The target is a bacterial addiction module antitoxin.

Target sequence: MPYDLRVDRQVIKDVGHLDPKIFRQVVTRILELGQNPRPHDSEELKAYRDPKVPGRKGFRADQGEYRVLYTVDEARKVVIVFRVAHRHEVYRVT

Starting nanobody, numbered sequentially like the target: QVQLVETGGGLVQPGGSLRLSCTASGFTIDFAILTWYRQAPGKQRELVAVIFGGGDRANYTDSVRGRFTISRDNTKNMVYLQMNSLKPEDTAVYYCNVGSSRSWGQGTQVTVSS

Predicted starting complex, target first:
Amino acid sequence: MPYDLRVDRQVIKDVGHLDPKIFRQVVTRILELGQNPRPHDSEELKAYRDPKVPGRKGFRADQGEYRVLYTVDEARKVVIVFRVAHRHEVYRVT
Amino acid sequence: QVQLVETGGGLVQPGGSLRLSCTASGFTIDFAILTWYRQAPGKQRELVAVIFGGGDRANYTDSVRGRFTISRDNTKNMVYLQMNSLKPEDTAVYYCNVGSSRSWGQGTQVTVSS
């Protein structure tokens, strides 16, 4: 079942400096999450604590050296991408 | 809910130009990943162009790079595709999308033919 896709404003900053090829790859990966929010290579972020909805799980999906961080609102069928980070960056908890 | 209406298609000769428009309603496009797809008869729908971010970061499939330009007008909630130097292989139905796998418009037909 397909989902709607929302992207947090911070993600605009996260992708703003990417090389054009990497930008295309990362954005394409994000779009694919709208069709399948739990691809088999996605991973749960066990330390994630959602600031708005207690207990909502966070996930990551990888694209090359970059990680797409997102949550899923199952009731509304919405994927919410909140960060794009290089694999060597420290994930931020909000 | 989200409704998308594509307009601006038509019959044009090779080398010609068209400007496609997409009106979105029920959804504010400001922070969305905005796209154009196309689908030729017997082929799968393919991503043509994407624009994301306030700095208008855009990317294109190789076959249209340098010829097509995606743009947006947030105040009108509209997405555009300027198509220049059109070729017969650009013939397809064109669809915009605002980051929704659930909502598609009817598309607009572009036919490039002598």

All structures and binding outcomes here are computed predictions, not measurements.

The first mutant combines F31W, N59Y, S101I and R102I. The binder's F31 rests against target R9, N59 hydrogen-bonds to the backbone of target P20, S101 pairs its backbone with target Y3, and R102 forms a salt bridge with target D4. Versus the starting design, our running best, this variant is probably the weaker binder. W31 gains a backbone bond to target V7, but the bonds to P20, Y3 and D4 vanish, as does one from binder G99 to target L5. Loosening CDR3's polar hold on the target's N-terminal stretch may be the main cost.

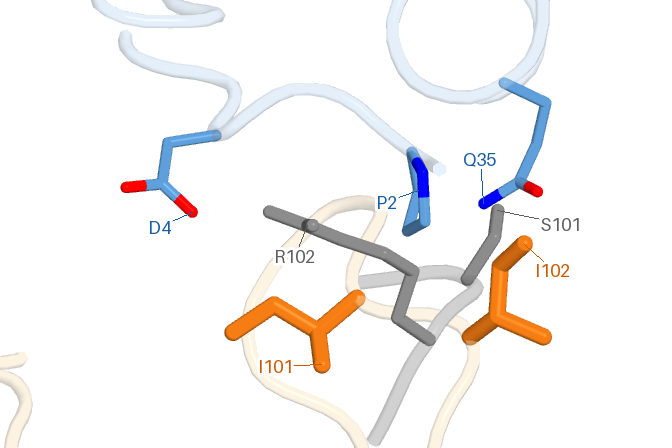
R102I and S101I near target P2, D4 and Q35, with the old binder laid onto the new pose; old side chains are gray, new ones orange and target residues blue. In every panel, a dashed line is a polar contact in that particular model; the text counts only contacts that most of the models share.

Next come V50D, G54E, G99Q and S101G. The binder's V50 sits against target V27, G54 grazes target I12, and G99 and S101 make backbone bonds to target L5 and Y3. The predicted affinity trails that of the running best by a wide margin, and the binder cannot be placed reliably. Putting a charge against hydrophobic V27 is one plausible cause among several.

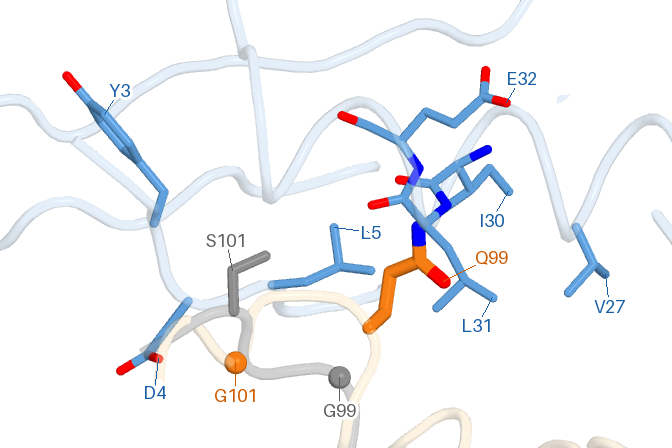
G99Q and S101G laid onto the earlier design's pose, with target Y3, D4, L5 and L31.

The following mutant carries F52G, N59W, G99L and S101W. The binder's F52 nestles among target V7, V11, I12, V15, F23 and V27, while the other positions bond to the target backbone at P20, L5 and Y3. With these edits, the binder is predicted to bind far less tightly. No dependable pose emerges, perhaps because a hydrophobic patch is emptied while CDR3 is crowded.

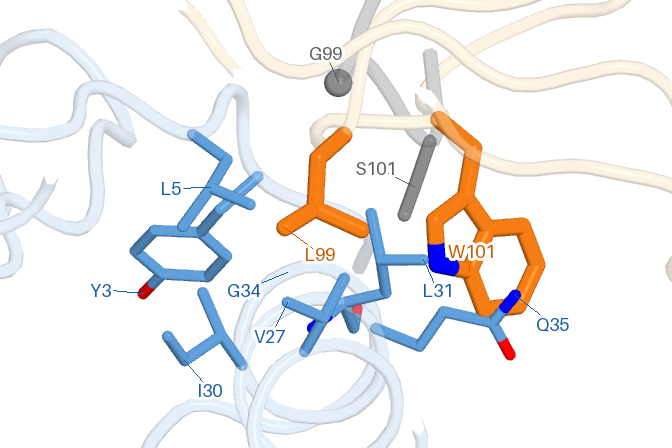
S101W and G99L laid onto the earlier design's pose, near target Y3, L5, L31 and Q35.

R57H changes a CDR2 arginine that lies against target F23 and hydrogen-bonds to the backbones of target V15, G16 and L18. If it goes ahead, the running best is expected to remain the better binder. Histidine touches G16 and F23 but makes none of those bonds. It likely lacks the reach and array of donors that let arginine engage the carbonyls at the end of this helix.

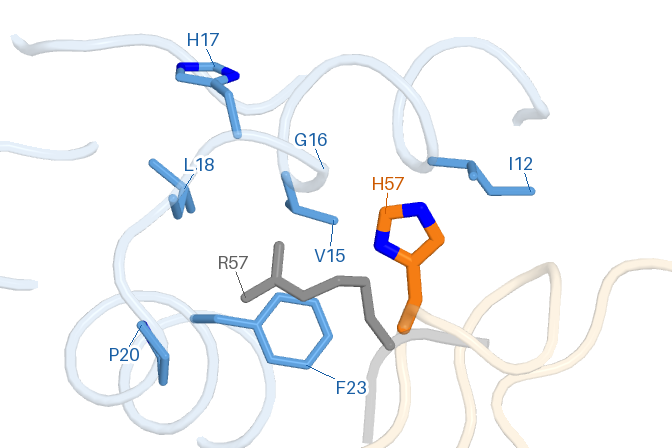
R57H beside target V15, G16, L18 and F23.

F31Y adds a hydroxyl to the CDR1 ring that leans on target R9. Assessed computationally, the binder performs like the running best, so the edit is not kept. Tyrosine meets R9 just as phenylalanine does, suggesting that the hydroxyl adds little.

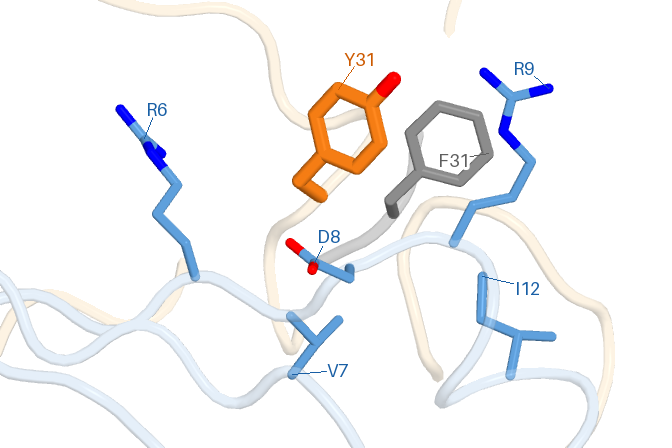
F31Y with target R6, V7, D8 and R9.

I29F and A58G alter residues at the margins: binder I29 has no lasting target contact, and A58 only brushes target F23. The pair yields a binder predicted to grip the target more firmly, and it becomes the running best. Neither new residue touches the target consistently, but binder D30 gains a salt bridge with target R9, and binder F31 meets target R6. The effect may be indirect, through loop shape.

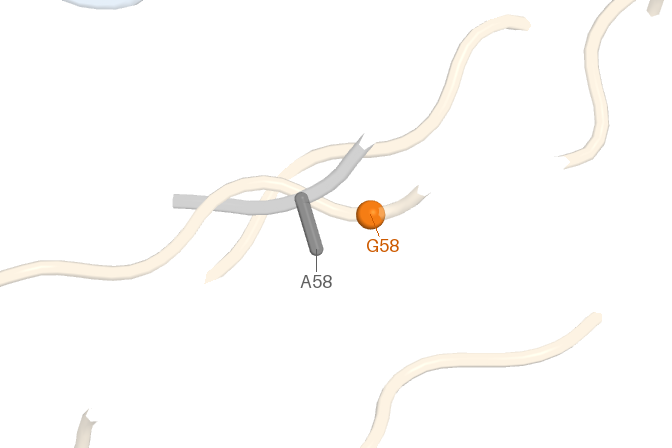
A58G, with no target residue close enough to be drawn.

N59T replaces an asparagine that now touches target F23 and hydrogen-bonds to target R24 and the P20 backbone. Versus the running best, the N59T variant is probably the stronger binder, and it is carried forward. Threonine gives up those bonds and fits against target F23, R24 and V27. Its small, branched side chain seems to suit this largely hydrophobic helix face.

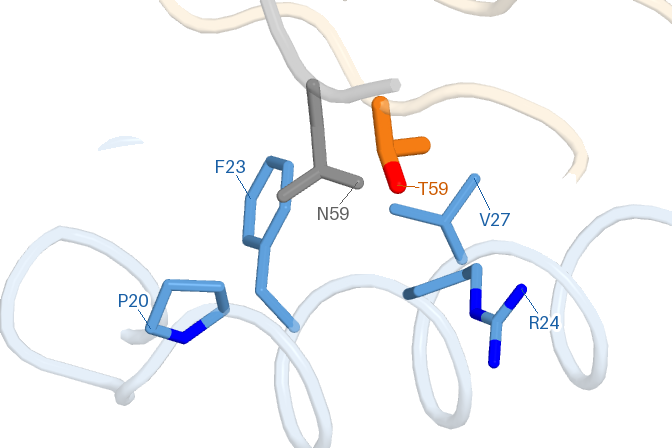
N59T against target P20, F23, R24 and V27.

F52W and S100R enlarge the binder's ring among target V7, I12, F23, V27 and I30, and replace a serine hydrogen-bonded to target D4. The computed affinity falls far below that of the running best. The binder adopts a different pose, with W52 losing target F23 and R100 skimming target T28, L31 and Q35 instead of pairing with D4. Either larger side chain could be forcing the shift.

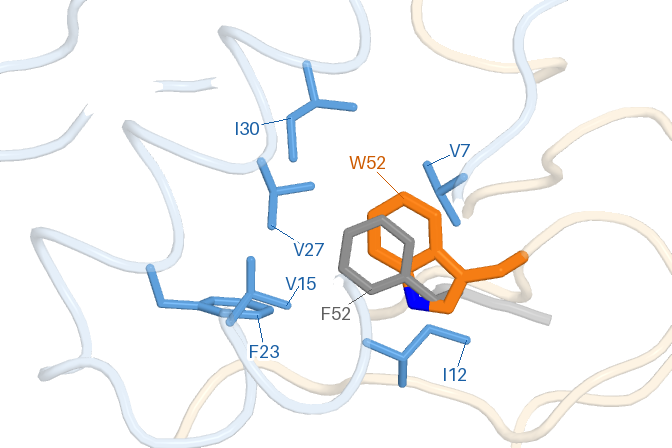
F52W among target V7, I12, F23, V27 and I30.

In the next mutant, T35D changes a residue in light contact with target L31, and R57G removes the side chain bonded to the backbones of target V15 and L18. With both, the modelled binder appears to bind much less tightly. It has no reliable placement. Losing the arginine fits the R57H result, though a charge beside hydrophobic L31 could also hurt.

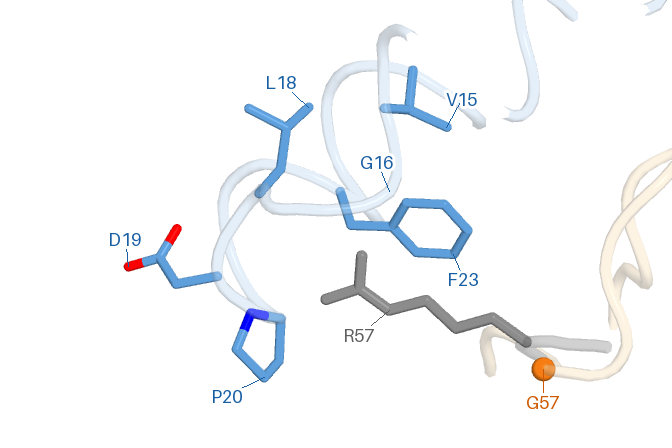
R57G laid onto the earlier design's pose, with target V15, G16, L18 and F23.

F31D, A32G, F52L and S100T arrive together. The binder's F31 now pairs its backbone with target V7, A32 makes no regular contact, F52 fills the hydrophobic patch, and S100 bonds to target D4. If this set goes ahead, the running best is predicted to be outperformed, so all of it is kept. D31 retains the backbone bond and lies against target R6, a plausible charge match. L52 covers just target V7 and I12, and T100 hardly reaches D4. Meanwhile, binder F27 meets R6, and binder S101 and R102 gain hydrogen bonds to target D4 and K77. No single edit can take the credit.

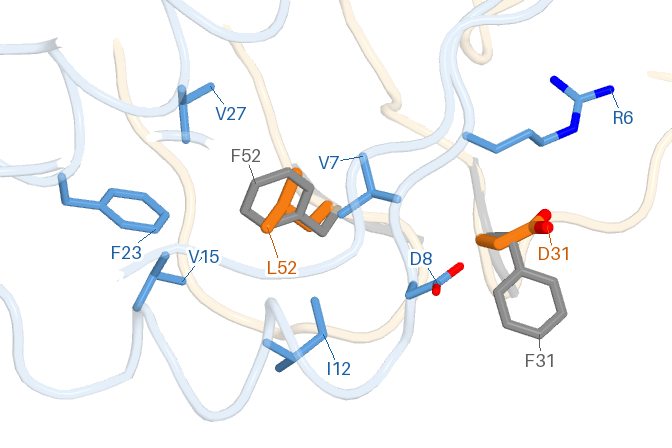
F52L and F31D with target R6, V7, I12 and F23.

T35F and S101R follow, at a threonine resting on target L31 and a serine hydrogen-bonded to target Y3 and D4. Assessed in the model, the binder underperforms the running best. F35 still touches L31, but R101 finds no stable partner. The bond from binder G99 to target L5 also goes, along with framework contacts from binder L47 to target L31 and binder D62 to target R24. The added bulk may unseat the binder.

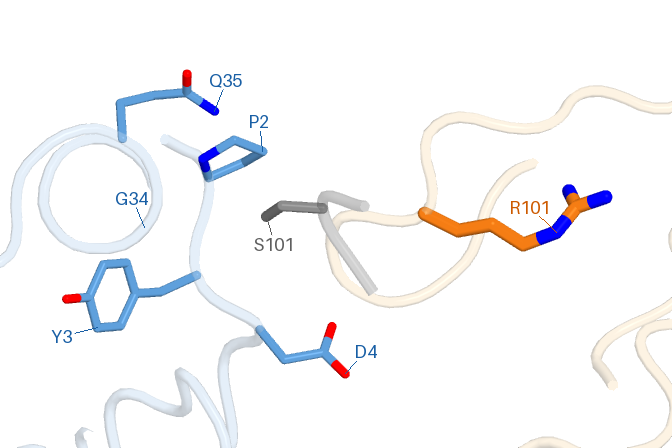
S101R near target P2, Y3, D4 and Q35.

L52G strips away the binder side chain touching target V7 and I12. It yields a binder expected to grip far less firmly than the running best. No trustworthy pose is found. Because this edit comes alone, it points to position 52 as a hydrophobic anchor, although glycine's flexibility may contribute to the loss.

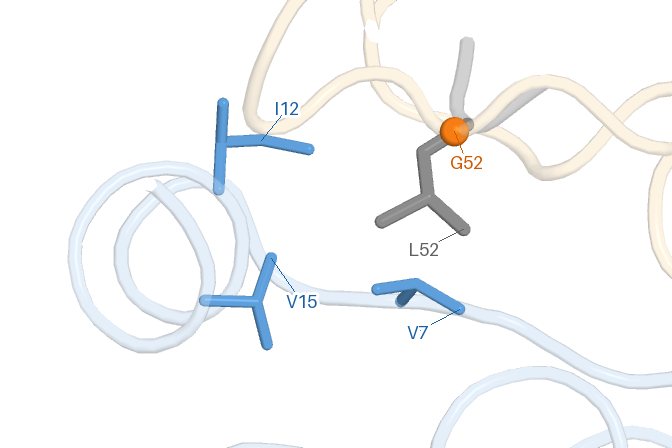
L52G laid onto the earlier design's pose, beside target V7, I12 and V15.

D30P, L52R, G54A and T100L change that same leucine, plus binder residues that skim target V7, I12 and D4. Versus the running best, this variant is probably a much weaker binder. Its position on the target is uncertain. Arginine in the hydrophobic patch is a likely culprit, but proline could also distort CDR1.

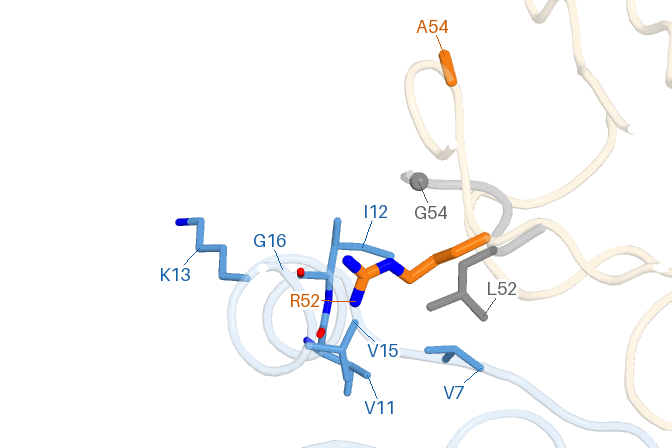
L52R and G54A laid onto the earlier design's pose, near target V7, V11, I12 and V15.

T59I and T100I swap out two binder threonines, one against target F23, R24 and V27, the other at the edge of target D4. The affinity they confer is predicted to trail that of the running best. I59 keeps the same partners and I100 presses against D4, while binder R102 loses its D4 salt bridge and its bonds to the backbones of target R76 and K77. I100 may be displacing a useful polar network.

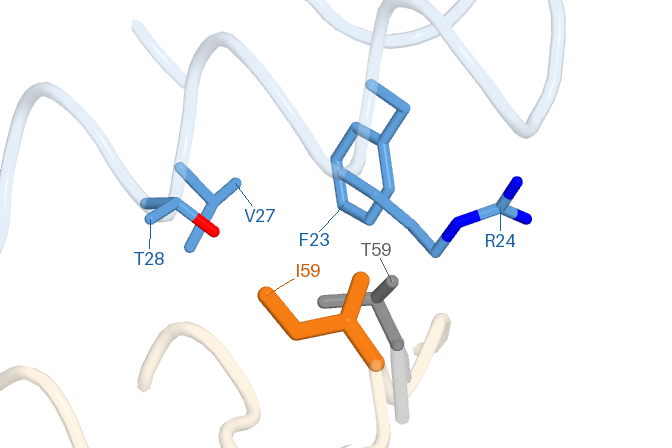
T59I against target F23, R24, V27 and T28.

L52F restores the original ring where the binder's leucine touches target V7 and I12. With it, the binder is predicted to bind about as tightly, and leucine stays. Phenylalanine also reaches target F23, V27 and I30, yet the wider contact brings no clear benefit. The earlier gain that included F52L therefore probably owes more to its companion edits.

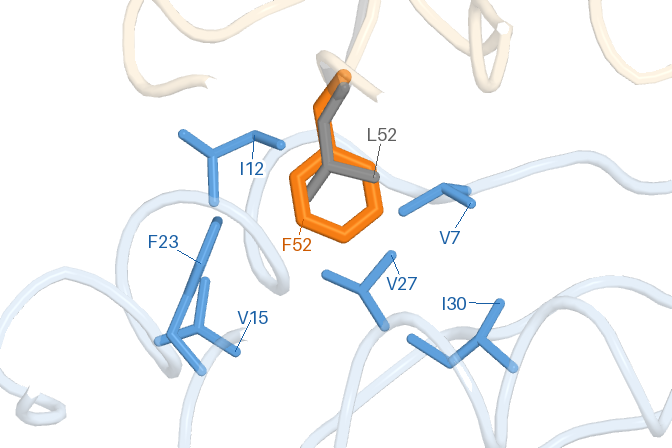
L52F among target V7, I12, F23, V27 and I30.

S101N modestly enlarges the binder serine that bonds to target Y3 and D4. If it goes ahead, the running best is expected to be matched, and the edit is left out. Asparagine preserves those bonds and touches target P2, while binder R102 loses its bond to target K77. A compact polar side chain seems sufficient here.

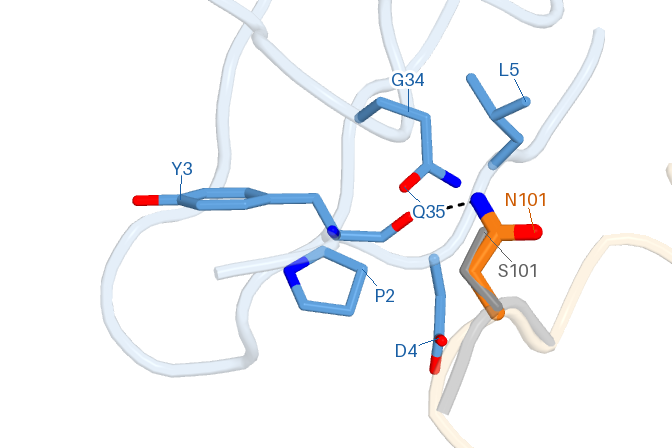
S101N with target P2, Y3, D4 and L5.

Another mutant brings F27M, L52Y, G99F and R102L. The binder's F27 lies against target R6, L52 meets target V7 and I12, G99 pairs with the target L5 backbone, and R102 links target D4, R76 and K77. Assessed by prediction, the binder badly underperforms the running best. It settles into no convincing pose. Leucine cannot replace arginine's polar bonds, and a ring at 99 may obstruct backbone pairing, though the causes cannot be separated.

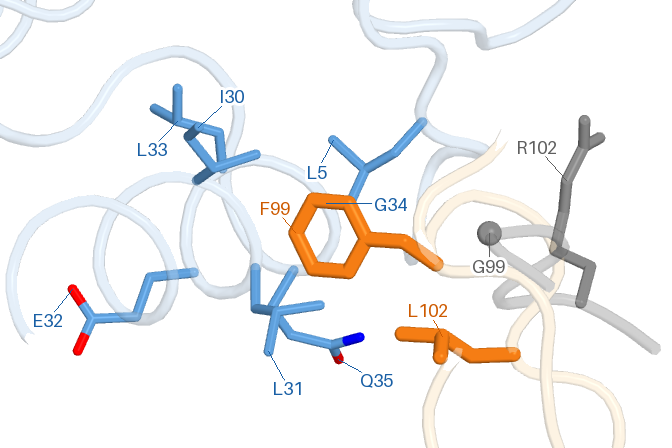
R102L and G99F laid onto the earlier design's pose, near target L5, I30, L31 and Q35.

The best design overall carries I29F, F31D, A32G, F52L, A58G, N59T and S100T. It is predicted to bind far better than the starting design, with a confidently modelled interface.

Final sequence: QVQLVETGGGLVQPGGSLRLSCTASGFTFDDGILTWYRQAPGKQRELVAVILGGGDRGTYTDSVRGRFTISRDNTKNMVYLQMNSLKPEDTAVYYCNVGTSRSWGQGTQVTVSS

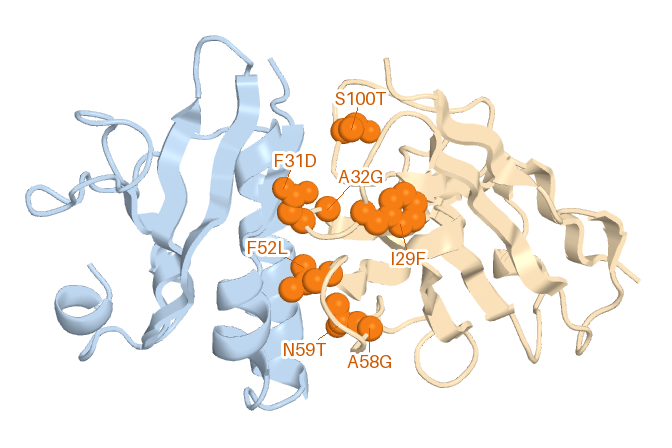
The final complex, with the target pale blue, the binder pale orange and side chains that differ from the start as orange spheres.

The predictions favor a binder that covers this target's hydrophobic face and hydrogen-bonds to the backbone around it. At binder position 52, leucine or phenylalanine serves against target V7 and I12, whereas glycine does poorly. Binder I33, T35, L47 and V50 cover target L5, V27 and L31, and threonine is preferred to asparagine at 59, against target F23, R24 and V27.

Around that core, the predictions favor arginine at binder 57 for the backbone of target V15, G16 and L18, and at 102 for target D4, R76 and K77. Binder D31 and G99 pair with the target's strand at V7 and L5, and serine or asparagine at 101 holds target Y3 and D4.

The things to avoid are emptying position 52 and giving up R57. Charges against the hydrophobic face, bulky residues at 99 to 101 and removal of R102 also look unfavorable, although that evidence comes only from mutants with several edits.